The target is a YokE-like PH domain-containing protein from Alkalihalobacillus trypoxylicola.

Target sequence: MLPIVKQKCVEIRQEIHWTEKRIIESSFHIILDKKQLLIKDEKIPISKILDISYRIDQKQSSIGYLYLHTIHGVRTFHIREDPTYFIEIFKKIRSETEQYG

Starting antibody Fv, numbered sequentially along each chain: VH: QVQLVESGPGLVQPSQSLSITCTVSGFSLTRYDLHWVRQSPGKGLEWLGVILSEDLTFYNAAFISRLSITKDNSKSQVFFKMNSLQPNDTAVYYCDRENNPLHALDYWGQGTLVTVSA VL: DVLMTQSPLSLPVSLGDQASISCRSSQTFLKNVAPLLLEWYLQKPGQSPKLLIYKVSNRFYGVPDRFSGSGSGTDFTLKISRVEAEDLGVYYCFQSLVSNSTFGGGTKLEIK

This is the structural model for those sequences.
Amino acid sequence: MLPIVKQKCVEIRQEIHWTEKRIIESSFHIILDKKQLLIKDEKIPISKILDISYRIDQKQSSIGYLYLHTIHGVRTFHIREDPTYFIEIFKKIRSETEQYG
Amino acid sequence: QVQLVESGPGLVQPSQSLSITCTVSGFSLTRYDLHWVRQSPGKGLEWLGVILSEDLTFYNAAFISRLSITKDNSKSQVFFKMNSLQPNDTAVYYCDRENNPLHALDYWGQGTLVTVSA
Amino acid sequence: DVLMTQSPLSLPVSLGDQASISCRSSQTFLKNVAPLLLEWYLQKPGQSPKLLIYKVSNRFYGVPDRFSGSGSGTDFTLKISRVEAEDLGVYYCFQSLVSNSTFGGGTKLEIK
Repeated sequence: MLPIVKQKCVEIRQEIHWTEKRIIESSFHIILDKKQLLIKDEKIPISKILDISYRIDQKQSSIGYLYLHTIHGVRTFHIREDPTYFIEIFKKIRSETEQYG
Repeated sequence: QVQLVESGPGLVQPSQSLSITCTVSGFSLTRYDLHWVRQSPGKGLEWLGVILSEDLTFYNAAFISRLSITKDNSKSQVFFKMNSLQPNDTAVYYCDRENNPLHALDYWGQGTLVTVSA
Repeated sequence: DVLMTQSPLSLPVSLGDQASISCRSSQTFLKNVAPLLLEWYLQKPGQSPKLLIYKVSNRFYGVPDRFSGSGSGTDFTLKISRVEAEDLGVYYCFQSLVSNSTFGGGTKLEIK
């Protein structure tokens, strides 16, 4: 496996302690190579990915959404970083594969 | 406020293992990826590997058989271990933070010199 | 692996000169795909390297506008429009992939 690009995603969870509420943010990546996406320990072949789309919320939160459209349904991820470079690379990998067959 | 500090043994005998601890402050290891880089007079700067915020690791192929990077998020520490050191592993070892939007190494530690005796 | 070749190895200049440093990769990573994530670092004597340029041409925070980066494909250039004494040191290019990142061999900028 030779990973090409990564898209950082965020996870938001709420911890409730005796008298206080905390918001905990951590991150992980969707990692792309020529054949598959790697999401933590899960591998998804590119052949099973129909499209990757996103929505940036212009509100104060600055948290956007990345949508992975698979043959088994849509996977949704939270993002803070612009995914257009990542999506562009995905599309170019798909296009290169289709060019030859 | 962002700071990275490498702590290593200084001198290592041939064939022994090297352990270096990178202690970070001003940011969380659950949100930032950390790289290791070394610098030697003969080879210049060499990228060694990365540990991602979710604990995934990737290593330079020349080092993958003898290198392990781990971390403890609660202690804000990243651990570098390299086995089977030889004299040409003498170098200054750095830990570096990757800036999230830039994908570039925006903060470097001061480095720790590791000498492998001949 | 992608090899990054810098030239020249040493670049003697007078203060106020323009300087140009070249970095060439041994291959384009993907056919017709966007360029490598390419960065430039300066290491002044006795210091750790510091980021100057990211994503080929973007200056990092606090980097003077006399520094500019350019390039595409396999050929990349760092230019300094008017060299100052504080610019002396060794310049490294760096390409990054998730699992395979490579520094150039370095270019020493020094006073002739």

All structures and outcomes here come from computational prediction, and none has been measured in an experiment.

## Round 1: heavy E54Q

Suppose heavy E54Q were present. Would the antibody be predicted to become a poorer binder?

Result: Yes, a far poorer one.

In the starting design, which remains the reference, Glu54 of CDR-H2 lies against target Phe28 and His29 and hydrogen-bonds to both the backbone and side chain of His29. With Gln, the antibody cannot be placed reliably on the target. Gln is nearly the same shape as Glu, but it is neutral and replaces an accepting oxygen with a donating amide group. This suggests that the site depends on the carboxylate itself.

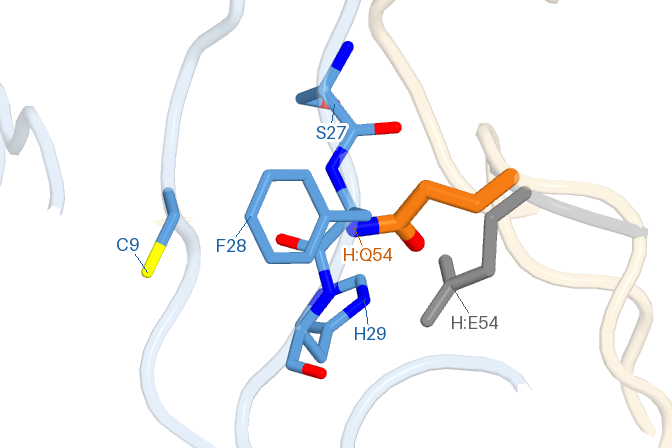
Heavy E54Q overlaid on the earlier pose near target Ser27, Phe28 and His29, with the old side chain gray, the new one orange and target residues blue. Throughout, dashed lines are the polar contacts of just the one model drawn; the description keeps to bonds found in a majority of the models.

## Round 2: light S96L

Is predicted binding impaired by light S96L?

Result: Not at all; it is enhanced, and this variant becomes the reference.

Ser96 of CDR-L3 has no consistent contact with the target, and Leu only grazes target Ile4. Elsewhere, heavy Asn100 gains a hydrogen bond to target His29 and light Asn32 gains one to target Glu96, while light Phe29 leaves target Ile4. So faint a direct contact hardly explains the gain. The larger, nonpolar side chain may instead help settle the surrounding loops.

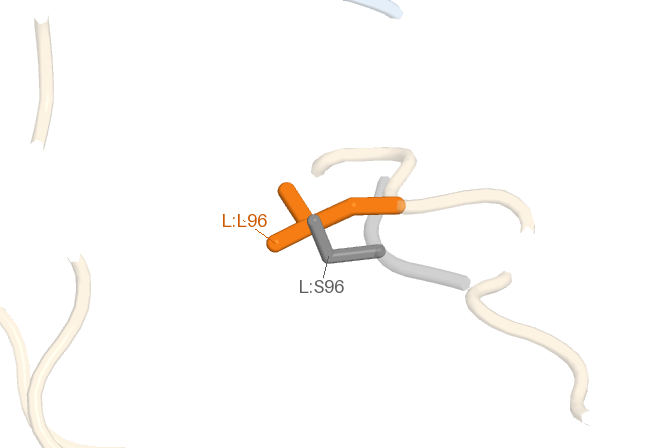
Light S96L, with no target residue near enough to be drawn.

## Round 3: light L37P

Before ordering the light L37P variant, should we expect it to bind better or worse than the reference?

Result: Neither; predicted binding is about the same, and Leu stays.

Leu37 of CDR-L1 brushes target Ile4, Val5 and Tyr85, whereas Pro rests more firmly against Tyr85 alone. Light Phe29 regains target Ile4. In exchange, light Leu36 loses target Glu88, light Lys55 loses target Tyr85, and light Val98 loses a backbone hydrogen bond with target Pro3. Proline rings often sit well against aromatic rings, but here the gains and losses appear to cancel.

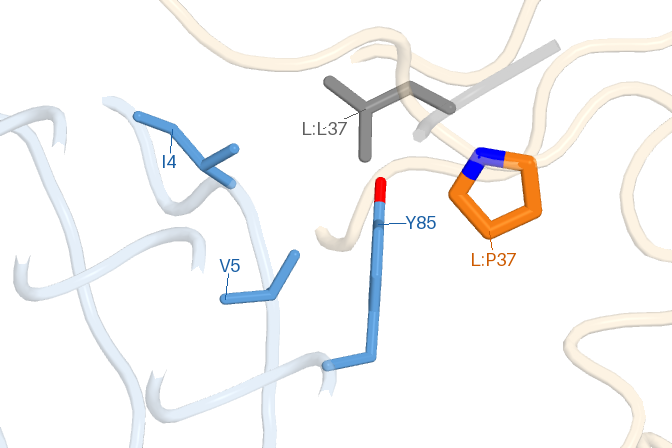
Light L37P beside target Ile4, Val5 and Tyr85.

## Round 4: light L97R

Is light L97R predicted to be a gain-of-affinity substitution?

Result: Yes, modelled affinity improves. The new reference carries light S96L + L97R.

Leu97 of CDR-L3 sits against target Ile4, while Arg makes only glancing contact with Ile4 and Tyr85 and forms no salt bridge with the target. On the heavy chain, Thr30 and Ser53 gain hydrogen bonds to the backbone of target Ser27, and Arg31 comes to rest against target Glu25. Heavy Ser53 gives up its bond to the Ser27 side chain, light Asn32 its bond to target Glu96, and light Val33 its contact with target Ile89. The arginine's own contacts do not account for the improvement, which may come from a small shift in how the whole antibody sits.

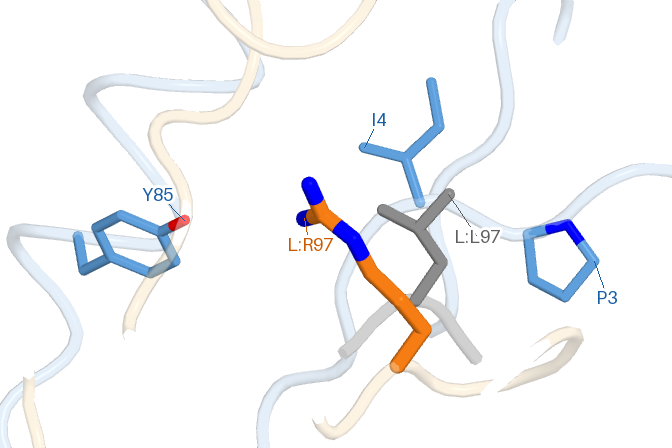
Light L97R beside target Pro3, Ile4 and Tyr85.

## Round 5: heavy L56D

Is heavy L56D a substitution we would regret ordering, as far as binding goes?

Result: Probably; predicted binding gets worse, so it is dropped.

Leu56 of CDR-H2 lightly touches target Ile31, Leu38 and Lys40. Asp keeps none of these contacts and does not pair with the lysine. The backbone of light residues 30 to 32 gains hydrogen bonds to target Glu96, but heavy Thr30 loses its bond with the target Ser27 backbone, heavy Arg31 leaves target Glu25, and heavy Asp33 loses its salt bridge to target Lys8. A short, charged side chain probably suits this partly hydrophobic patch poorly, even with a positive charge nearby.

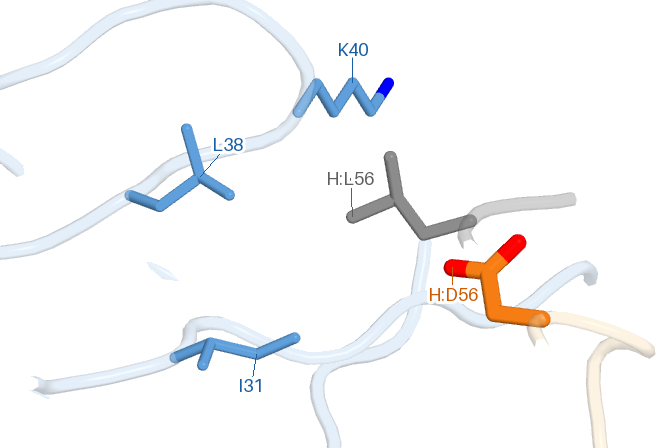
Heavy L56D beside target Ile31, Leu38 and Lys40.

## Round 6: heavy D33T

Consider heavy D33T. Does it raise, lower or preserve predicted binding?

Result: It lowers it sharply, and the reference is unchanged.

Asp33 of CDR-H1 forms salt bridges with target Lys6 and Lys8 and a hydrogen bond with target His29, all on strands. The Thr variant yields no trustworthy model of the complex. Thr is small and can still hydrogen-bond, but it cannot offset the charge of the lysines, which is the likely reason for the loss.

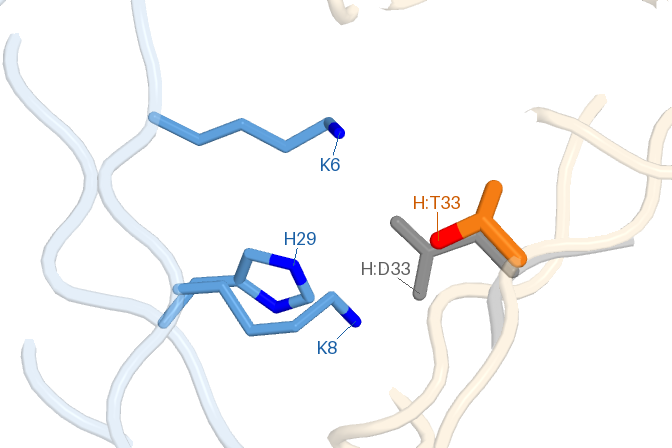
Heavy D33T overlaid on the earlier pose near target Lys6, Lys8 and His29.

## Round 7: heavy D33V

If heavy D33V were present, would we expect a poorer binder?

Result: Yes, a much poorer one in the prediction, so Asp stays.

Again, no dependable binding arrangement emerges. Val has the shape of Thr without its hydroxyl, so it offers neither a charge for target Lys6 and Lys8 nor a hydrogen bond for target His29. Covering lysine charges with a nonpolar group is generally costly, though the Thr result suggests that losing the negative charge is already enough.

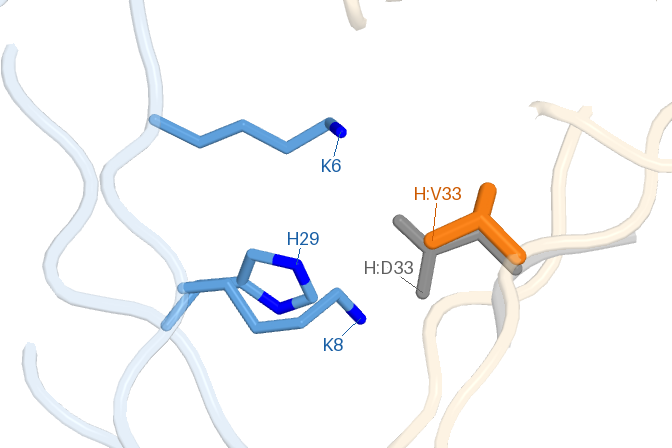
Heavy D33V overlaid on the earlier pose near target Lys6, Lys8 and His29.

## Round 8: heavy L52I

Does heavy L52I impair modelled binding?

Result: Yes, severely, and it is not kept.

Leu52 of CDR-H2 nestles against target Lys6 and His29, both of which also engage heavy Asp33. With Ile, the position of the antibody on the target becomes uncertain. The two side chains are equal in size and similarly hydrophobic, but Ile branches closer to the backbone. That difference may crowd the neighboring polar contacts or disturb the loop. A substitution that looks conservative can matter greatly at a close-fitting site.

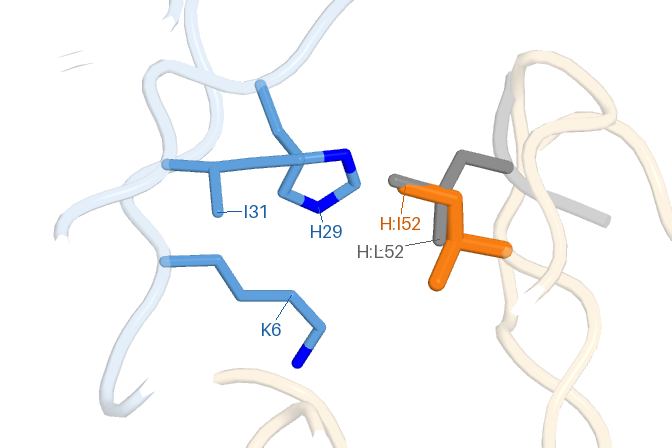
Heavy L52I beside target Lys6, His29 and Ile31.

## Round 9: heavy Y32P

If we ordered the heavy Y32P variant, should it bind better or worse than the reference?

Result: Worse; predicted binding drops steeply, and Tyr is retained.

Tyr32 of CDR-H1 only skims target Lys8, and Pro does the same, so direct contact explains little. Heavy Thr30 and Ser53 lose their bonds to the backbone of target Ser27, and heavy Arg31 loses target Glu25. Heavy Ser53 bonds to the Ser27 side chain instead, and light Leu36 gains target Ile89. Pro removes an aromatic ring and a backbone NH and restricts the chain, so it plausibly distorts the loop right beside heavy Asp33.

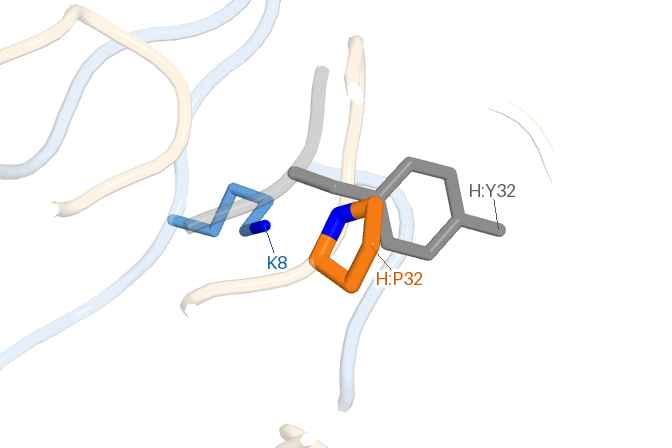
Heavy Y32P beside target Lys8.

## Round 10: heavy E54H

Would heavy E54H count as a gain-of-affinity substitution in the model?

Result: No, it greatly reduces predicted affinity, and Glu stays.

The variant has no credible docked structure to compare with the fit of Glu54 against target Phe28 and His29. His can donate and accept hydrogen bonds, but its ring is bulkier and carries no negative charge. Together with Gln, it suggests that polarity alone cannot replace the carboxylate that bonds to target His29.

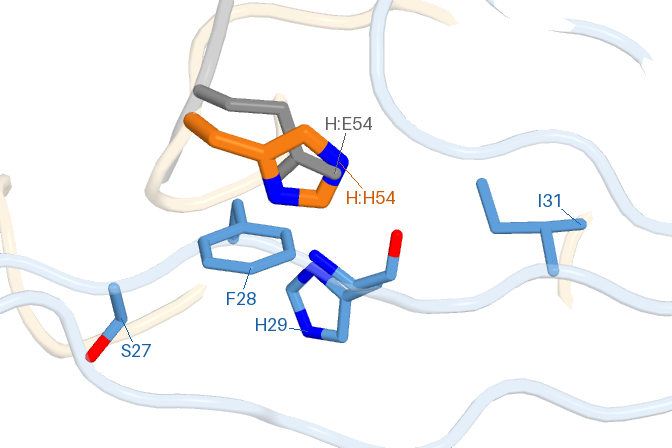
Heavy E54H overlaid on the earlier pose near target Ser27, Phe28, His29 and Ile31.

## Round 11: light P35F

Judging by binding, would we regret ordering light P35F?

Result: Probably; predicted binding is far worse, so the reference stands.

Pro35 of CDR-L1 hydrogen-bonds through its backbone to Tyr85 on a target helix. Phe, for all its size, finds no lasting contact. The loop's neighbors shift along the helix: light Leu30 gains target Ile93, light Val33 trades target Ile93 for Lys92, and light Ala34 loses target Ile89. Heavy Asn100 also loses its bond to target His29. The rigid proline probably holds this loop in a shape that fits the helix.

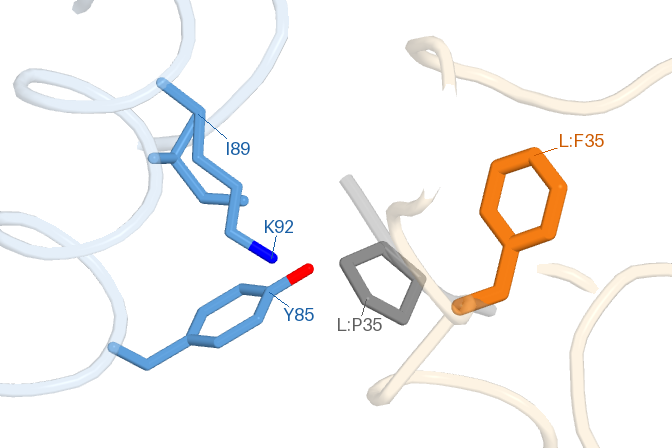
Light P35F beside target Tyr85, Ile89 and Lys92.

## Round 12: heavy D33Q

Take heavy D33Q. Is predicted binding raised, lowered or preserved?

Result: Lowered, by a wide margin, and the substitution is discarded.

Gln is longer than Asp and has an amide that could in principle hydrogen-bond to target Lys6, Lys8 or His29, yet the model settles on no convincing complex. Thr, Val and Gln differ in size and polarity, but all are neutral. The simplest inference is that this position needs its negative charge.

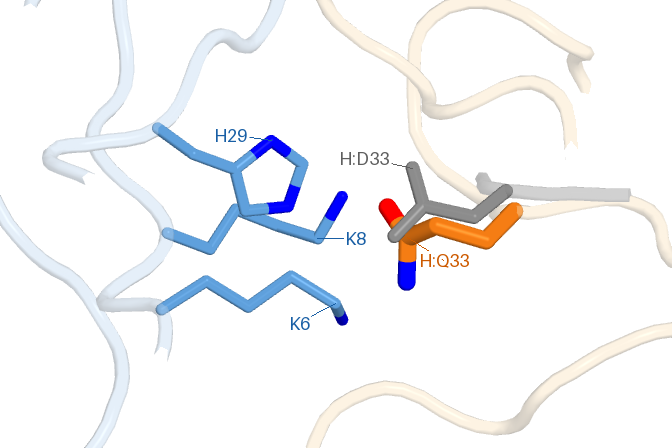
Heavy D33Q overlaid on the earlier pose near target Lys6, Lys8 and His29.

## Round 13: heavy L56I

Suppose the antibody carried heavy L56I. Would it be a poorer binder in the prediction?

Result: No, about as good as before, and the reference keeps Leu.

Ile makes the same light contact with target Ile31, Leu38 and Lys40 as Leu does. Heavy Asn100 loses its hydrogen bond to target His29 at no evident cost. The swap that is so damaging at heavy position 52 is tolerated here, presumably because the fit is loose. Compared with Asp, it suggests that staying nonpolar matters more here than exact shape.

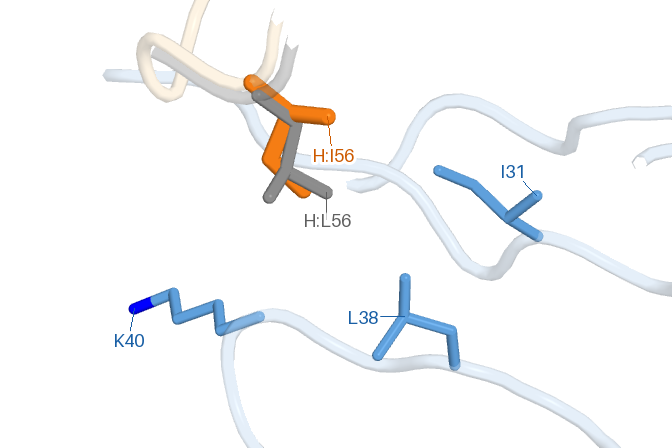
Heavy L56I beside target Ile31, Leu38 and Lys40.

## Round 14: light F29D

Is binding expected to be impaired by light F29D?

Result: No, it is predicted to be enhanced, and light F29D joins the reference.

Phe29 of CDR-L1 leans against Lys34 in a target loop. Asp turns that contact into a salt bridge, a plausible source of the gain. Hydrogen bonds also appear between the light Leu30 backbone and target Glu96, between light Asn32 and the target Lys92 backbone, and between heavy Ser53 and the target Ser27 side chain.

Heavy Thr30 loses its bond with the target Ser27 backbone, heavy Arg31 leaves target Glu25, and heavy Asp33 releases target Lys8 while keeping Lys6. The same losses accompany the decline with heavy L56D, so they do not seem to decide the outcome on their own.

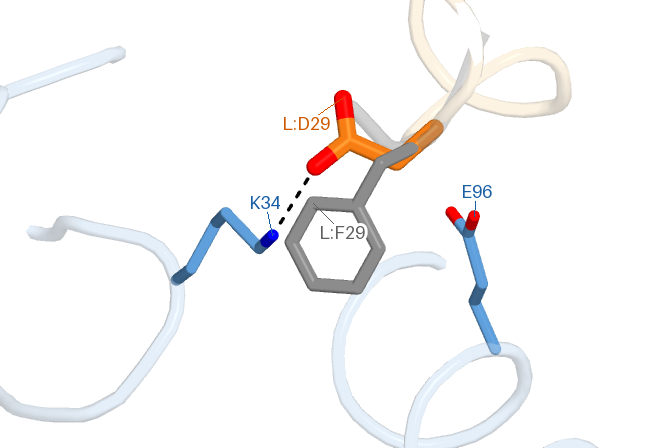
Light F29D near target Lys34 and Glu96, with the previous binder overlaid on the new pose.

## Round 15: light N32S

Weighing an order for light N32S, do we expect better or worse binding than the reference gives?

Result: Neither; the prediction is about level, and Asn stays.

Asn32 of CDR-L1 lies against target Lys92 and hydrogen-bonds to its backbone. Ser bonds instead to target Glu96, a turn along the helix, through both backbone and side chain. The light Lys31 backbone also reaches Glu96. Heavy Arg31 gains a salt bridge with target Glu25 but comes close to the like charge of target Arg80. One set of polar contacts seems to replace another of similar value.

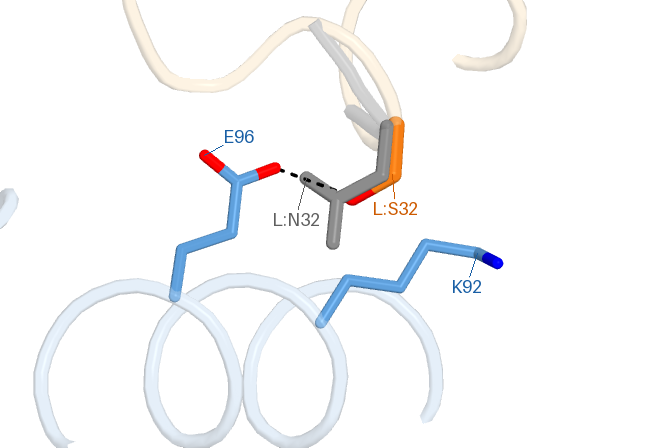
Light N32S beside target Lys92 and Glu96.

## What the target wants

The best design carries light F29D + S96L + L97R and is predicted to bind far better than the starting antibody, with a confidently modelled interface.

Final sequence: VH: QVQLVESGPGLVQPSQSLSITCTVSGFSLTRYDLHWVRQSPGKGLEWLGVILSEDLTFYNAAFISRLSITKDNSKSQVFFKMNSLQPNDTAVYYCDRENNPLHALDYWGQGTLVTVSA VL: DVLMTQSPLSLPVSLGDQASISCRSSQTDLKNVAPLLLEWYLQKPGQSPKLLIYKVSNRFYGVPDRFSGSGSGTDFTLKISRVEAEDLGVYYCFQLRVSNSTFGGGTKLEIK

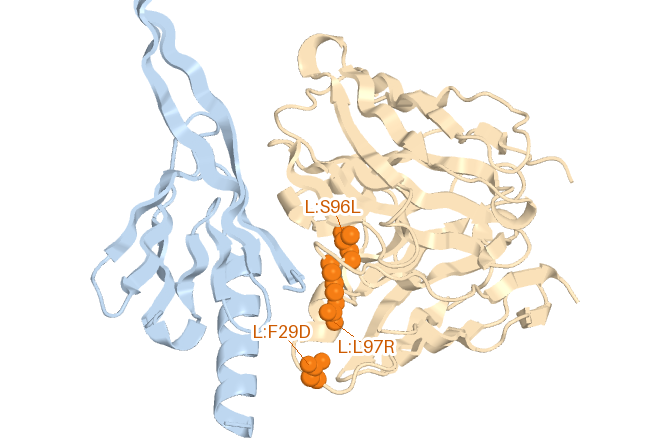
The whole final complex, with the target pale blue, the binder pale orange and the side chains that differ from the start shown as orange spheres.

On the target's strands, the predictions favor carboxylates and a close fit around Lys6 and His29. Heavy Asp33 and Glu98 pair with target Lys6, heavy Glu54 hydrogen-bonds to target His29, and heavy Leu52 lies against both. Heavy Thr30 and Ser53 bond to target Ser27, and heavy Phe58 covers target Pro3 and Ile31. At heavy position 56, either Leu or Ile serves.

The light chain holds the target's N-terminal segment and a helix. Light Val98 and Ser99 make backbone hydrogen bonds with target Ile4 and Pro3, while light Val33 and Leu36 supply nonpolar surface for target Ile89 and Lys92. The predictions favor Asp at light position 29, opposite target Lys34. They also favor light Leu96 and Arg97, apparently for indirect reasons. Light position 32 accepts Asn or Ser, and light position 37 accepts Leu or Pro.

The predictions argue against removing the negative charge at heavy position 33 or 54, changing the branching of heavy Leu52, or putting Asp at heavy position 56. They also disfavor Pro in place of heavy Tyr32 and Phe in place of light Pro35, where the original residues probably help shape the binding loops.